Target: HTH cro/C1-type domain-containing protein from Gammaproteobacteria.

Target sequence (possibly a single domain): MEALTGGRLTLGETIQAIRQCDEIKQSDFAKKLGVSKSYLCDLEKNRKEVSLKKAVEFAKILEYSEEFFVQLALEDMFERQGLHFELKVSKAA

Starting nanobody (VHH), numbered sequentially along the chain: QVQLVESGGGLVQAGGSLRLSCAASGFTFSVWRMEWYRQAPGKEREGIAVIFSNGHGTRYADSVKGRFTISRDNAKNTVYLQMNSLKPEDTAVYYCNVITVSRPEPRSSYWGQGTQVTVSA

Predicted structure:
Amino acid sequence: MEALTGGRLTLGETIQAIRQCDEIKQSDFAKKLGVSKSYLCDLEKNRKEVSLKKAVEFAKILEYSEEFFVQLALEDMFERQGLHFELKVSKAA
Amino acid sequence: QVQLVESGGGLVQAGGSLRLSCAASGFTFSVWRMEWYRQAPGKEREGIAVIFSNGHGTRYADSVKGRFTISRDNAKNTVYLQMNSLKPEDTAVYYCNVITVSRPEPRSSYWGQGTQVTVSA
Repeated sequence: MEALTGGRLTLGETIQAIRQCDEIKQSDFAKKLGVSKSYLCDLEKNRKEVSLKKAVEFAKILEYSEEFFVQLALEDMFERQGLHFELKVSKAA
Repeated sequence: QVQLVESGGGLVQAGGSLRLSCAASGFTFSVWRMEWYRQAPGKEREGIAVIFSNGHGTRYADSVKGRFTISRDNAKNTVYLQMNSLKPEDTAVYYCNVITVSRPEPRSSYWGQGTQVTVSA
């Protein structure tokens, strides 16, 4: 039986948790990511679908794996369609 | 080291109540959502309750909605499951779970050892 959350974290939850671990205000974190505070608020609450380019940009800024953030963004896209896939992402050679 | 330790299970008659606890350590507890799962004999493990990091958002499986309540105490690094109106079909091992993200290990899922709940007719 599937978990209530599909057994996965969303990109928004991940970004929110990173911000909170570093004890950064939402407004300051939005500036760090190059987005508006309202955009970040929507992102953290999973009300905003993040483009793959933005996922890569956020990963670079936050010093997390680009492949991992892209994987989260893609899984979020699939989940919005009711699709439950486990994805692995690699950079092309 | 991430540790999750469940407690509070036991034998109870149908219609009774139990409160489970999950003590957490080794990670920043307050920023991650916490989940309760259960696994009955011969069945797959199922997610039954979720509490999000803000402490105000929860989700429940239909089978437990209205009877179970998940809560958390960030000062004690503990998540709770209040189980009321227990039925024999609630008999299972109950597990708490967290999924965290860290550098360089991007996504890790952690489980406790479980606590047995047995509901007699």

All structures and binding effects described here come from computation, and none has been measured.

## Variant 1: V101L

The binder's V101, in CDR3, rests against target residues T14, Y64 and F68. With the starting design as the reference, V101L lowers predicted affinity for the target. The variant cannot be placed reliably, so its contacts are unknown. Leucine is still hydrophobic but longer and differently branched, which suggests that shape matters at this site. V101 stays.

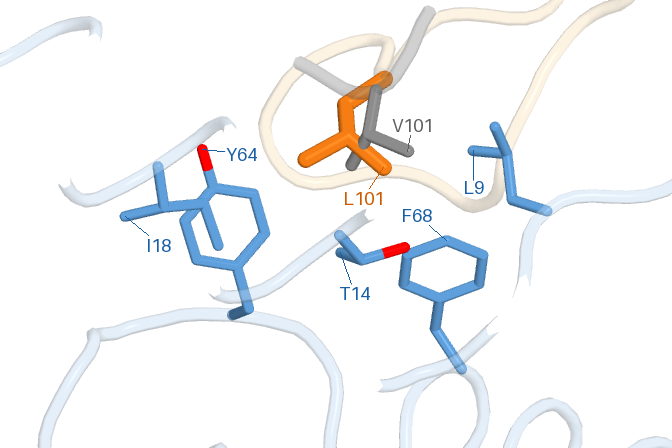
V101L near target L9, T14, I18, Y64 and F68, with the old side chain in gray, the new one in orange and target residues in blue. The close-ups each come from a single predicted structure, whose polar contacts are dashed; the text counts only contacts that most of the models share.

## Variant 2: I99P/R107Q

In CDR3, I99 touches target G7 and L9, while R107 lies against target F68 and forms a salt bridge with E75. The predicted verdict on I99P/R107Q is an impaired binder. No dependable binding geometry emerges. Proline may distort the loop and glutamine cannot keep the salt bridge, but the two effects cannot be separated. Neither mutation is kept.

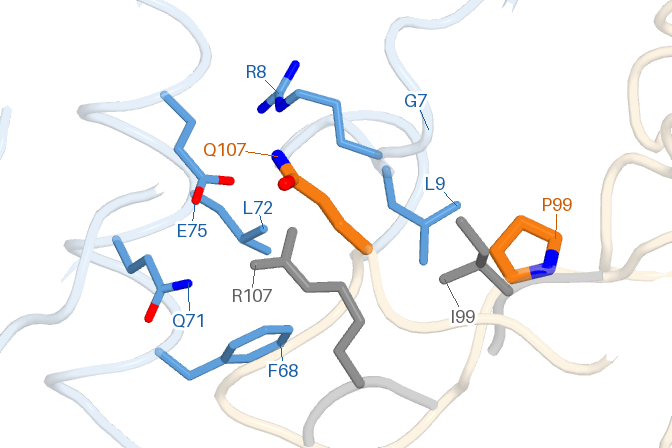
I99P/R107Q laid onto the reference pose, with target G7, L9, F68 and E75.

## Variant 3: I99V/R103W

This pair shortens the binder's I99, next to target G7 and L9, and replaces CDR3 residue R103, which hydrogen-bonds to the backbone of target L62 and E63 and leans on Y64. For binding to the target, I99V/R103W is predicted to be harmful. The modelled complex is too uncertain to read. Reduced packing at 99 or the loss of arginine's hydrogen bonds could be responsible. The reference is unchanged.

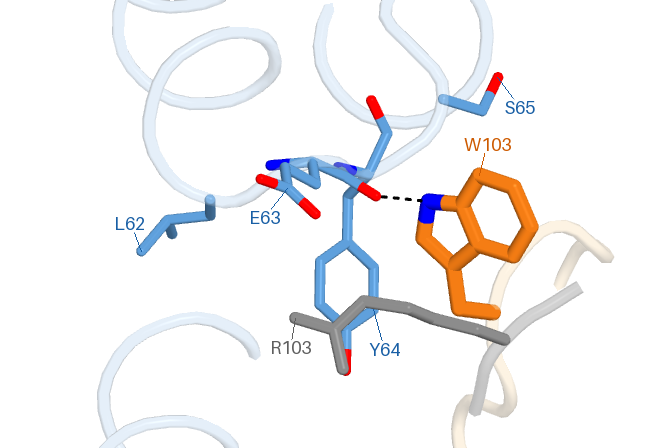
R103W beside target L62, E63, Y64 and S65.

## Variant 4: F52I/R107I

F52, in CDR2, only grazes target E13, whereas the binder's R107 engages target F68 and E75. The F52I/R107I form is expected to grip the target less tightly than the reference. It has no well-defined placement. Isoleucine at 107 cannot pair with a carboxylate, although removing the ring at 52 may also contribute. Both mutations are dropped.

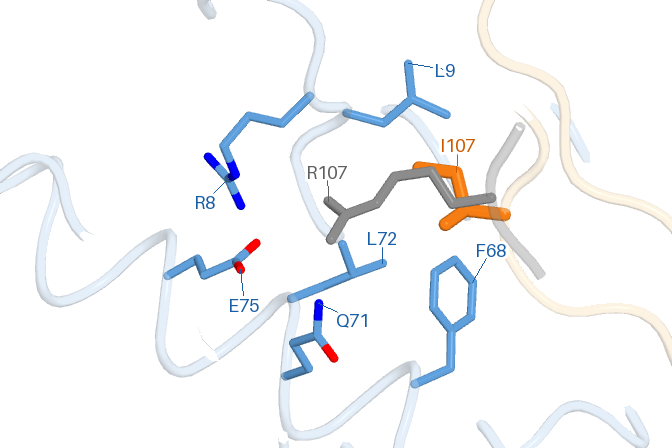
R107I with target F68, Q71, L72 and E75.

## Variant 5: G47E

Framework residue G47 makes only marginal contact with E2, A3 and L4 in the target's N-terminal loop. Relative to the reference, G47E raises computed affinity.

E47 packs against target L4 and T5, hydrogen-bonds to the backbone of T5 and G6, and makes a further hydrogen bond to T5. Elsewhere, binder I99 picks up target R8, and binder E105 replaces P106 against target F68. The glutamate probably helps by reaching polar groups that glycine, with no side chain, leaves unused. Backbone amides in a loop are often free to bond with a carboxylate. The G47E design becomes the reference.

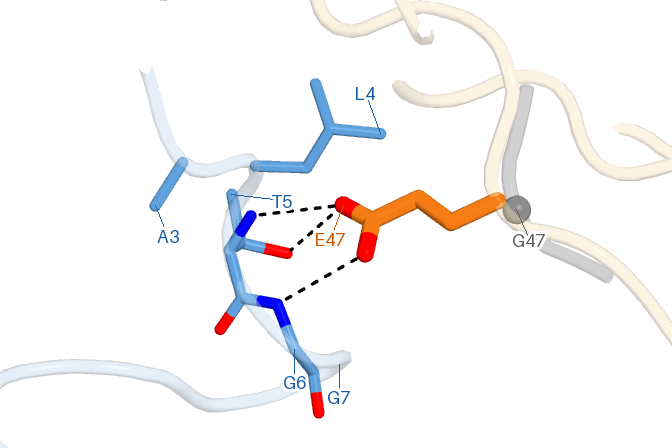
G47E alongside target A3, L4, T5, G6 and G7.

## Variant 6: I48L/V101I

Framework residue I48 brushes target L4, and the binder's V101 sits against target T14, Y64 and F68. The prediction for I48L/V101I is a poorer binder.

Both new side chains keep the old partners. Binder E47 loses its packing against target T5, and P106 takes over from E105 at target F68. A small disturbance around E47 is possible, but the contacts do not clearly explain the loss or assign it to either mutation. The reference stands.

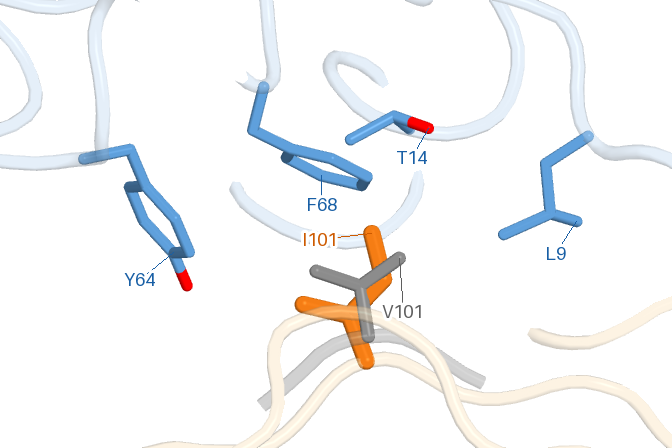
V101I among target L9, T14, Y64 and F68.

## Variant 7: V31H

V31, in CDR1, lies along a target helix at A17, Q20 and C21. V31H is modelled as detrimental to binding.

H31 still touches Q20 and adds a hydrogen bond to its backbone, but gives up A17 and C21. Binder T28 also loses target C21, binder W32 loses target L9, and P106 again replaces E105 at target F68. The larger, more polar ring seems to disrupt CDR1 packing by more than the new bond repays. V31 is retained.

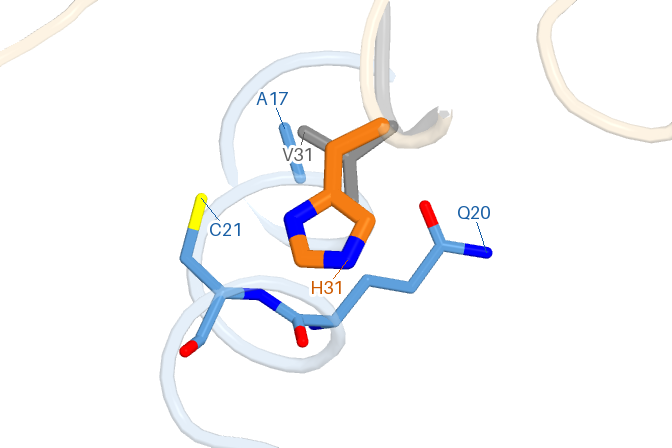
V31H next to target A17, Q20 and C21.

## Variant 8: T28I/V101I

T28, in CDR1, contacts target C21, and the binder's V101 contacts target T14, Y64 and F68. The T28I/V101I form is predicted to hold the target less tightly.

I28 keeps C21, and I101 adds target I18 to the existing partners. Binder F52 gains packing against target T5, binder R33 loses its packing against target E13, and P106 replaces E105 at target F68. Extra hydrophobic contact need not mean a better fit. V101I is shared with variant 6 and is a plausible cause, though neither variant isolates it. The pair is discarded.

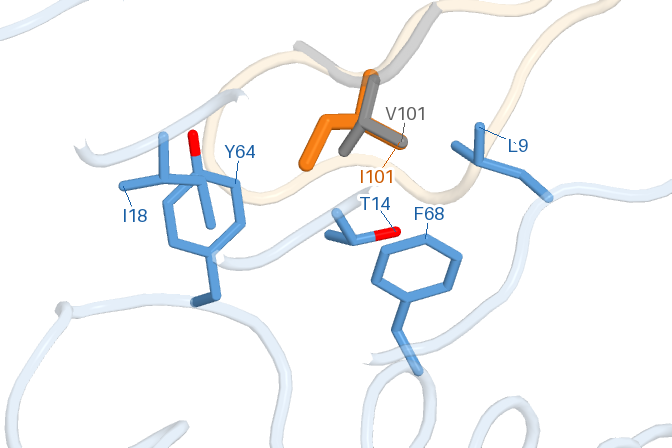
V101I with target L9, T14, I18, Y64 and F68.

## Variant 9: I48V/P104G

Both binder residues lie at the fringe of the interface: I48 near target L4, and P104, in CDR3, near target Y64 and S65. Against the reference, I48V/P104G sharply lowers predicted affinity. No trustworthy complex results, and the faint original contacts do not explain so large a loss. Glycine may loosen a loop that proline holds in shape, or valine may alter framework packing. Neither is carried forward.

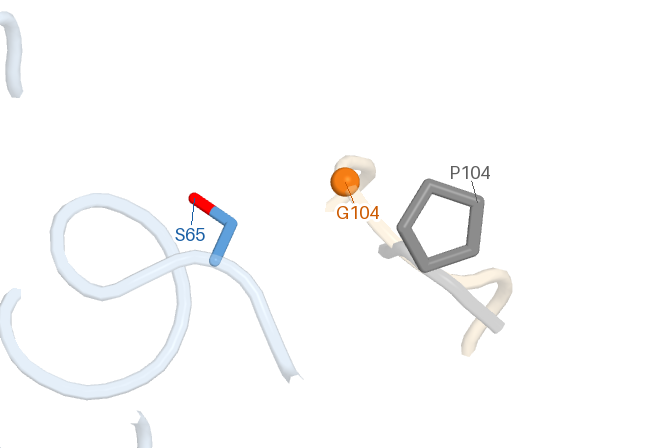
P104G overlaid on the reference pose, near target S65.

## Variant 10: F52I

The binder's F52, which skims target T5 and E13 in the current reference, now changes alone. The computed verdict on F52I is a severely impaired binder. Its position on the target is unresolved. Since the ring makes so little direct contact, it may instead support neighboring binder residues in a way that isoleucine cannot. F52 stays.

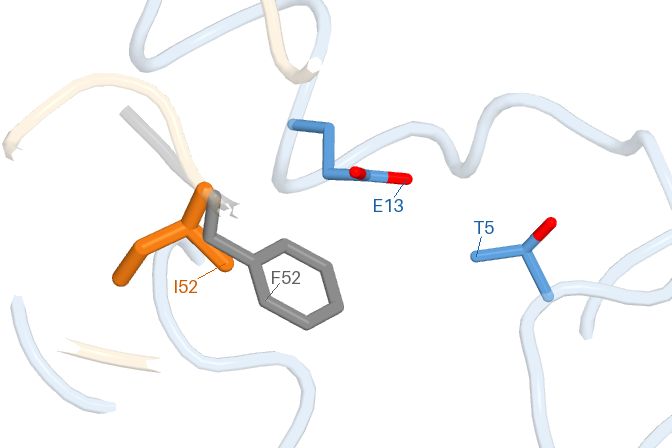
F52I laid onto the reference pose, with target T5 and E13.

## Variant 11: V101G

This mutation removes the CDR3 side chain that meets target T14, Y64 and F68. For binding, V101G is predicted to be very harmful. No reliable contacts can be assigned. Glycine probably leaves the hydrophobic patch uncovered and makes the loop more flexible. Together with V101L, this suggests a site that prefers valine's size and shape, and V101 is kept.

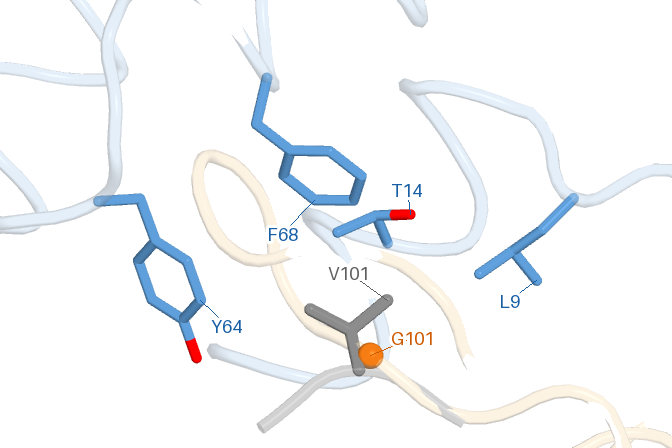
V101G overlaid on the reference pose, among target L9, T14, Y64 and F68.

## Variant 12: S102D

S102, in CDR3, has only a glancing contact with target Y64. The S102D form is expected to grip the target far less tightly. It settles into no convincing pose, and the old contact offers little explanation. A negative charge may be unwelcome in a loop that approaches target E63, or aspartate may change the loop's conformation. The mutation is dropped.

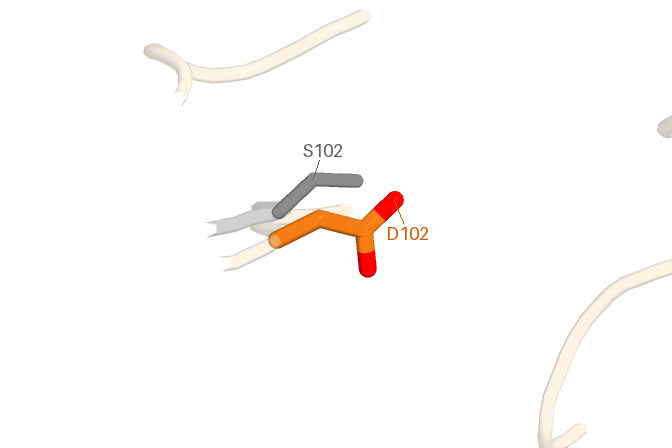
S102D, with no target residue close enough to be drawn.

## Variant 13: T28R/S102D

The same mutation at S102, near target Y64, is combined with arginine in place of the binder's T28, which touches target C21. With the G47E reference as the baseline, T28R/S102D lowers modelled affinity.

R28 keeps the C21 contact, hydrogen-bonds to that residue's backbone and forms a salt bridge with target E23. D102 has no persistent partner, and binder E105 leaves target F68. The loss is smaller than for S102D alone, so the arginine's new interactions may partly offset the aspartate. Neither mutation is adopted.

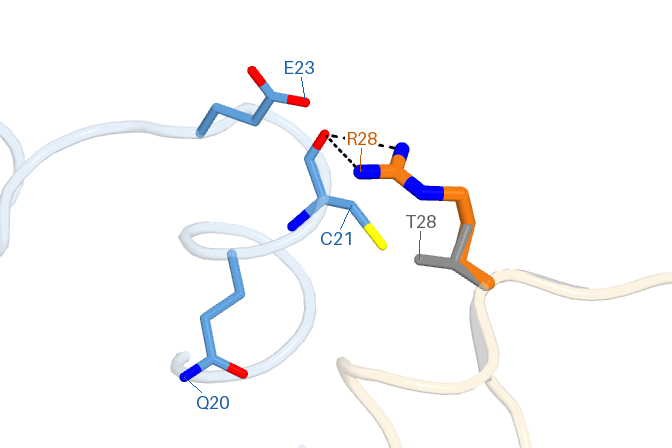
T28R beside target Q20, C21 and E23.

## Variant 14: T28V

T28V swaps a hydroxyl for a methyl group on the binder side chain next to target C21. The prediction is a much weaker binder. The complex cannot be modelled with confidence, and the original packing does not explain why. Threonine's hydroxyl may help shape CDR1 or suit a partly exposed site. A preference for polarity would be consistent with the variants carrying T28I and T28R. T28 remains.

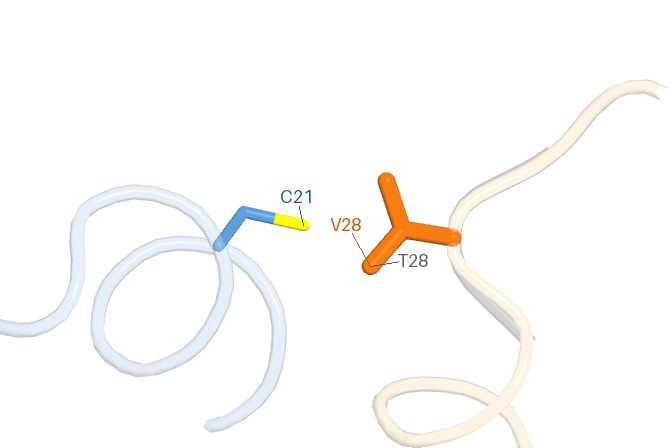
T28V laid onto the reference pose, next to target C21.

## Variant 15: S30R

S30, in CDR1, has no lasting contact with the target. For binding, S30R is predicted to be beneficial.

R30 hydrogen-bonds to the backbone of target Q20 and forms a salt bridge with target E23, while binder E105 loses its contact with target F68. The long, positive side chain probably helps by reaching an acidic residue beyond serine's range, from a position with no interaction to sacrifice. The reference now carries S30R/G47E.

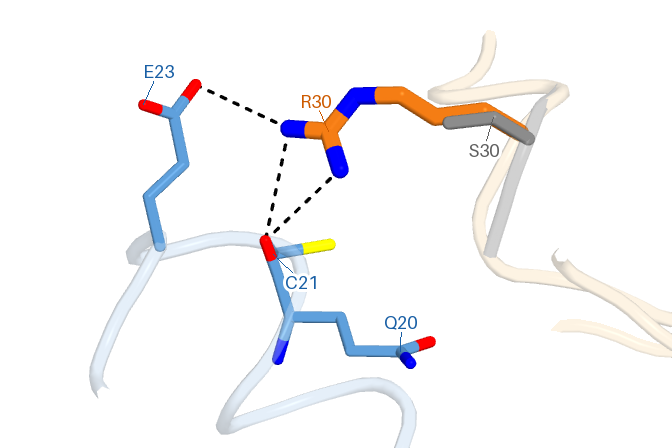
S30R with target Q20, C21 and E23.

## Variant 16: S53P/R103K

S53, in CDR2, lightly touches target Q16 and Q20. The binder's R103 bonds to the backbone of target L62 and E63 and rests on Y64. The S53P/R103K form is predicted to grip the target more tightly.

P53 makes no consistent target contact. K103 keeps the L62 hydrogen bond and the Y64 contact, and trades the E63 backbone bond for packing and a salt bridge with that residue. Lysine may place its charge better, and proline may stiffen CDR2, but neither can be credited alone. Both are carried forward.

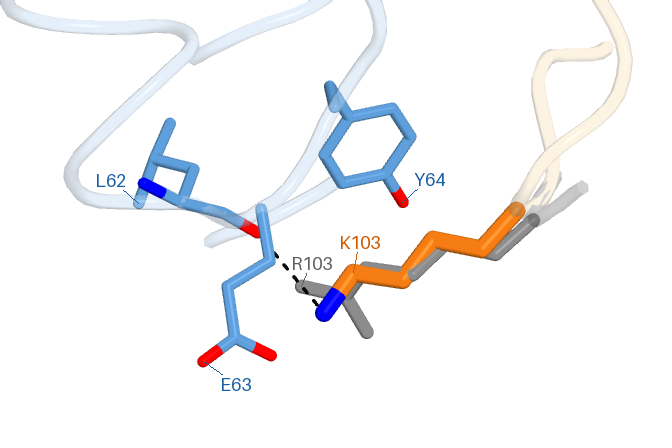
R103K beside target L62, E63 and Y64.

## Resulting design and target preferences

The best design overall is S30R/G47E/S53P/R103K. It is predicted to bind far better than the starting nanobody, with moderate confidence in the modelled interface.

Final sequence: QVQLVESGGGLVQAGGSLRLSCAASGFTFRVWRMEWYRQAPGKEREEIAVIFPNGHGTRYADSVKGRFTISRDNAKNTVYLQMNSLKPEDTAVYYCNVITVSKPEPRSSYWGQGTQVTVSA

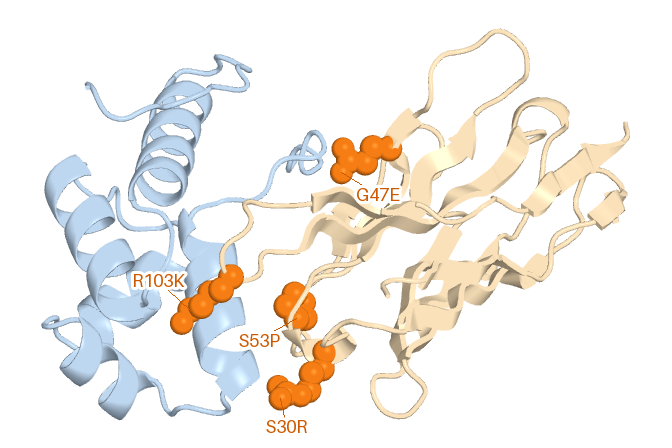
The whole final complex, with the target in pale blue, the binder in pale orange and side chains that differ from the start as orange spheres.

The predictions favor polar partners for the target's N-terminal loop. Glutamate at binder position 47 bonds to target T5 and G6, and binder R33 and E35 also bond to T5, with R33 pairing with target E13 as well. Binder V50 and R59 cover target L4.

At the hydrophobic patches, they favor compact, closely fitting side chains: valine at binder position 101 against target T14, Y64 and F68, and valine at 31 against target A17 and Q20. Binder W32 and I99 add packing on target L9. Around these patches, the favored design sets long, positive side chains against the target's acidic residues, pairing binder R30 with E23, K103 with E63 and R107 with E75.

The predictions argue against resizing V101, putting histidine at 31 or aspartate at 102, and replacing T28 with a hydrophobic residue. Variants that remove R107 or I99 also fare worse, though only as double mutants. Binder residues with little target contact can still matter, so the predictions favor keeping the aromatic ring at 52 and, less certainly, the proline at 104.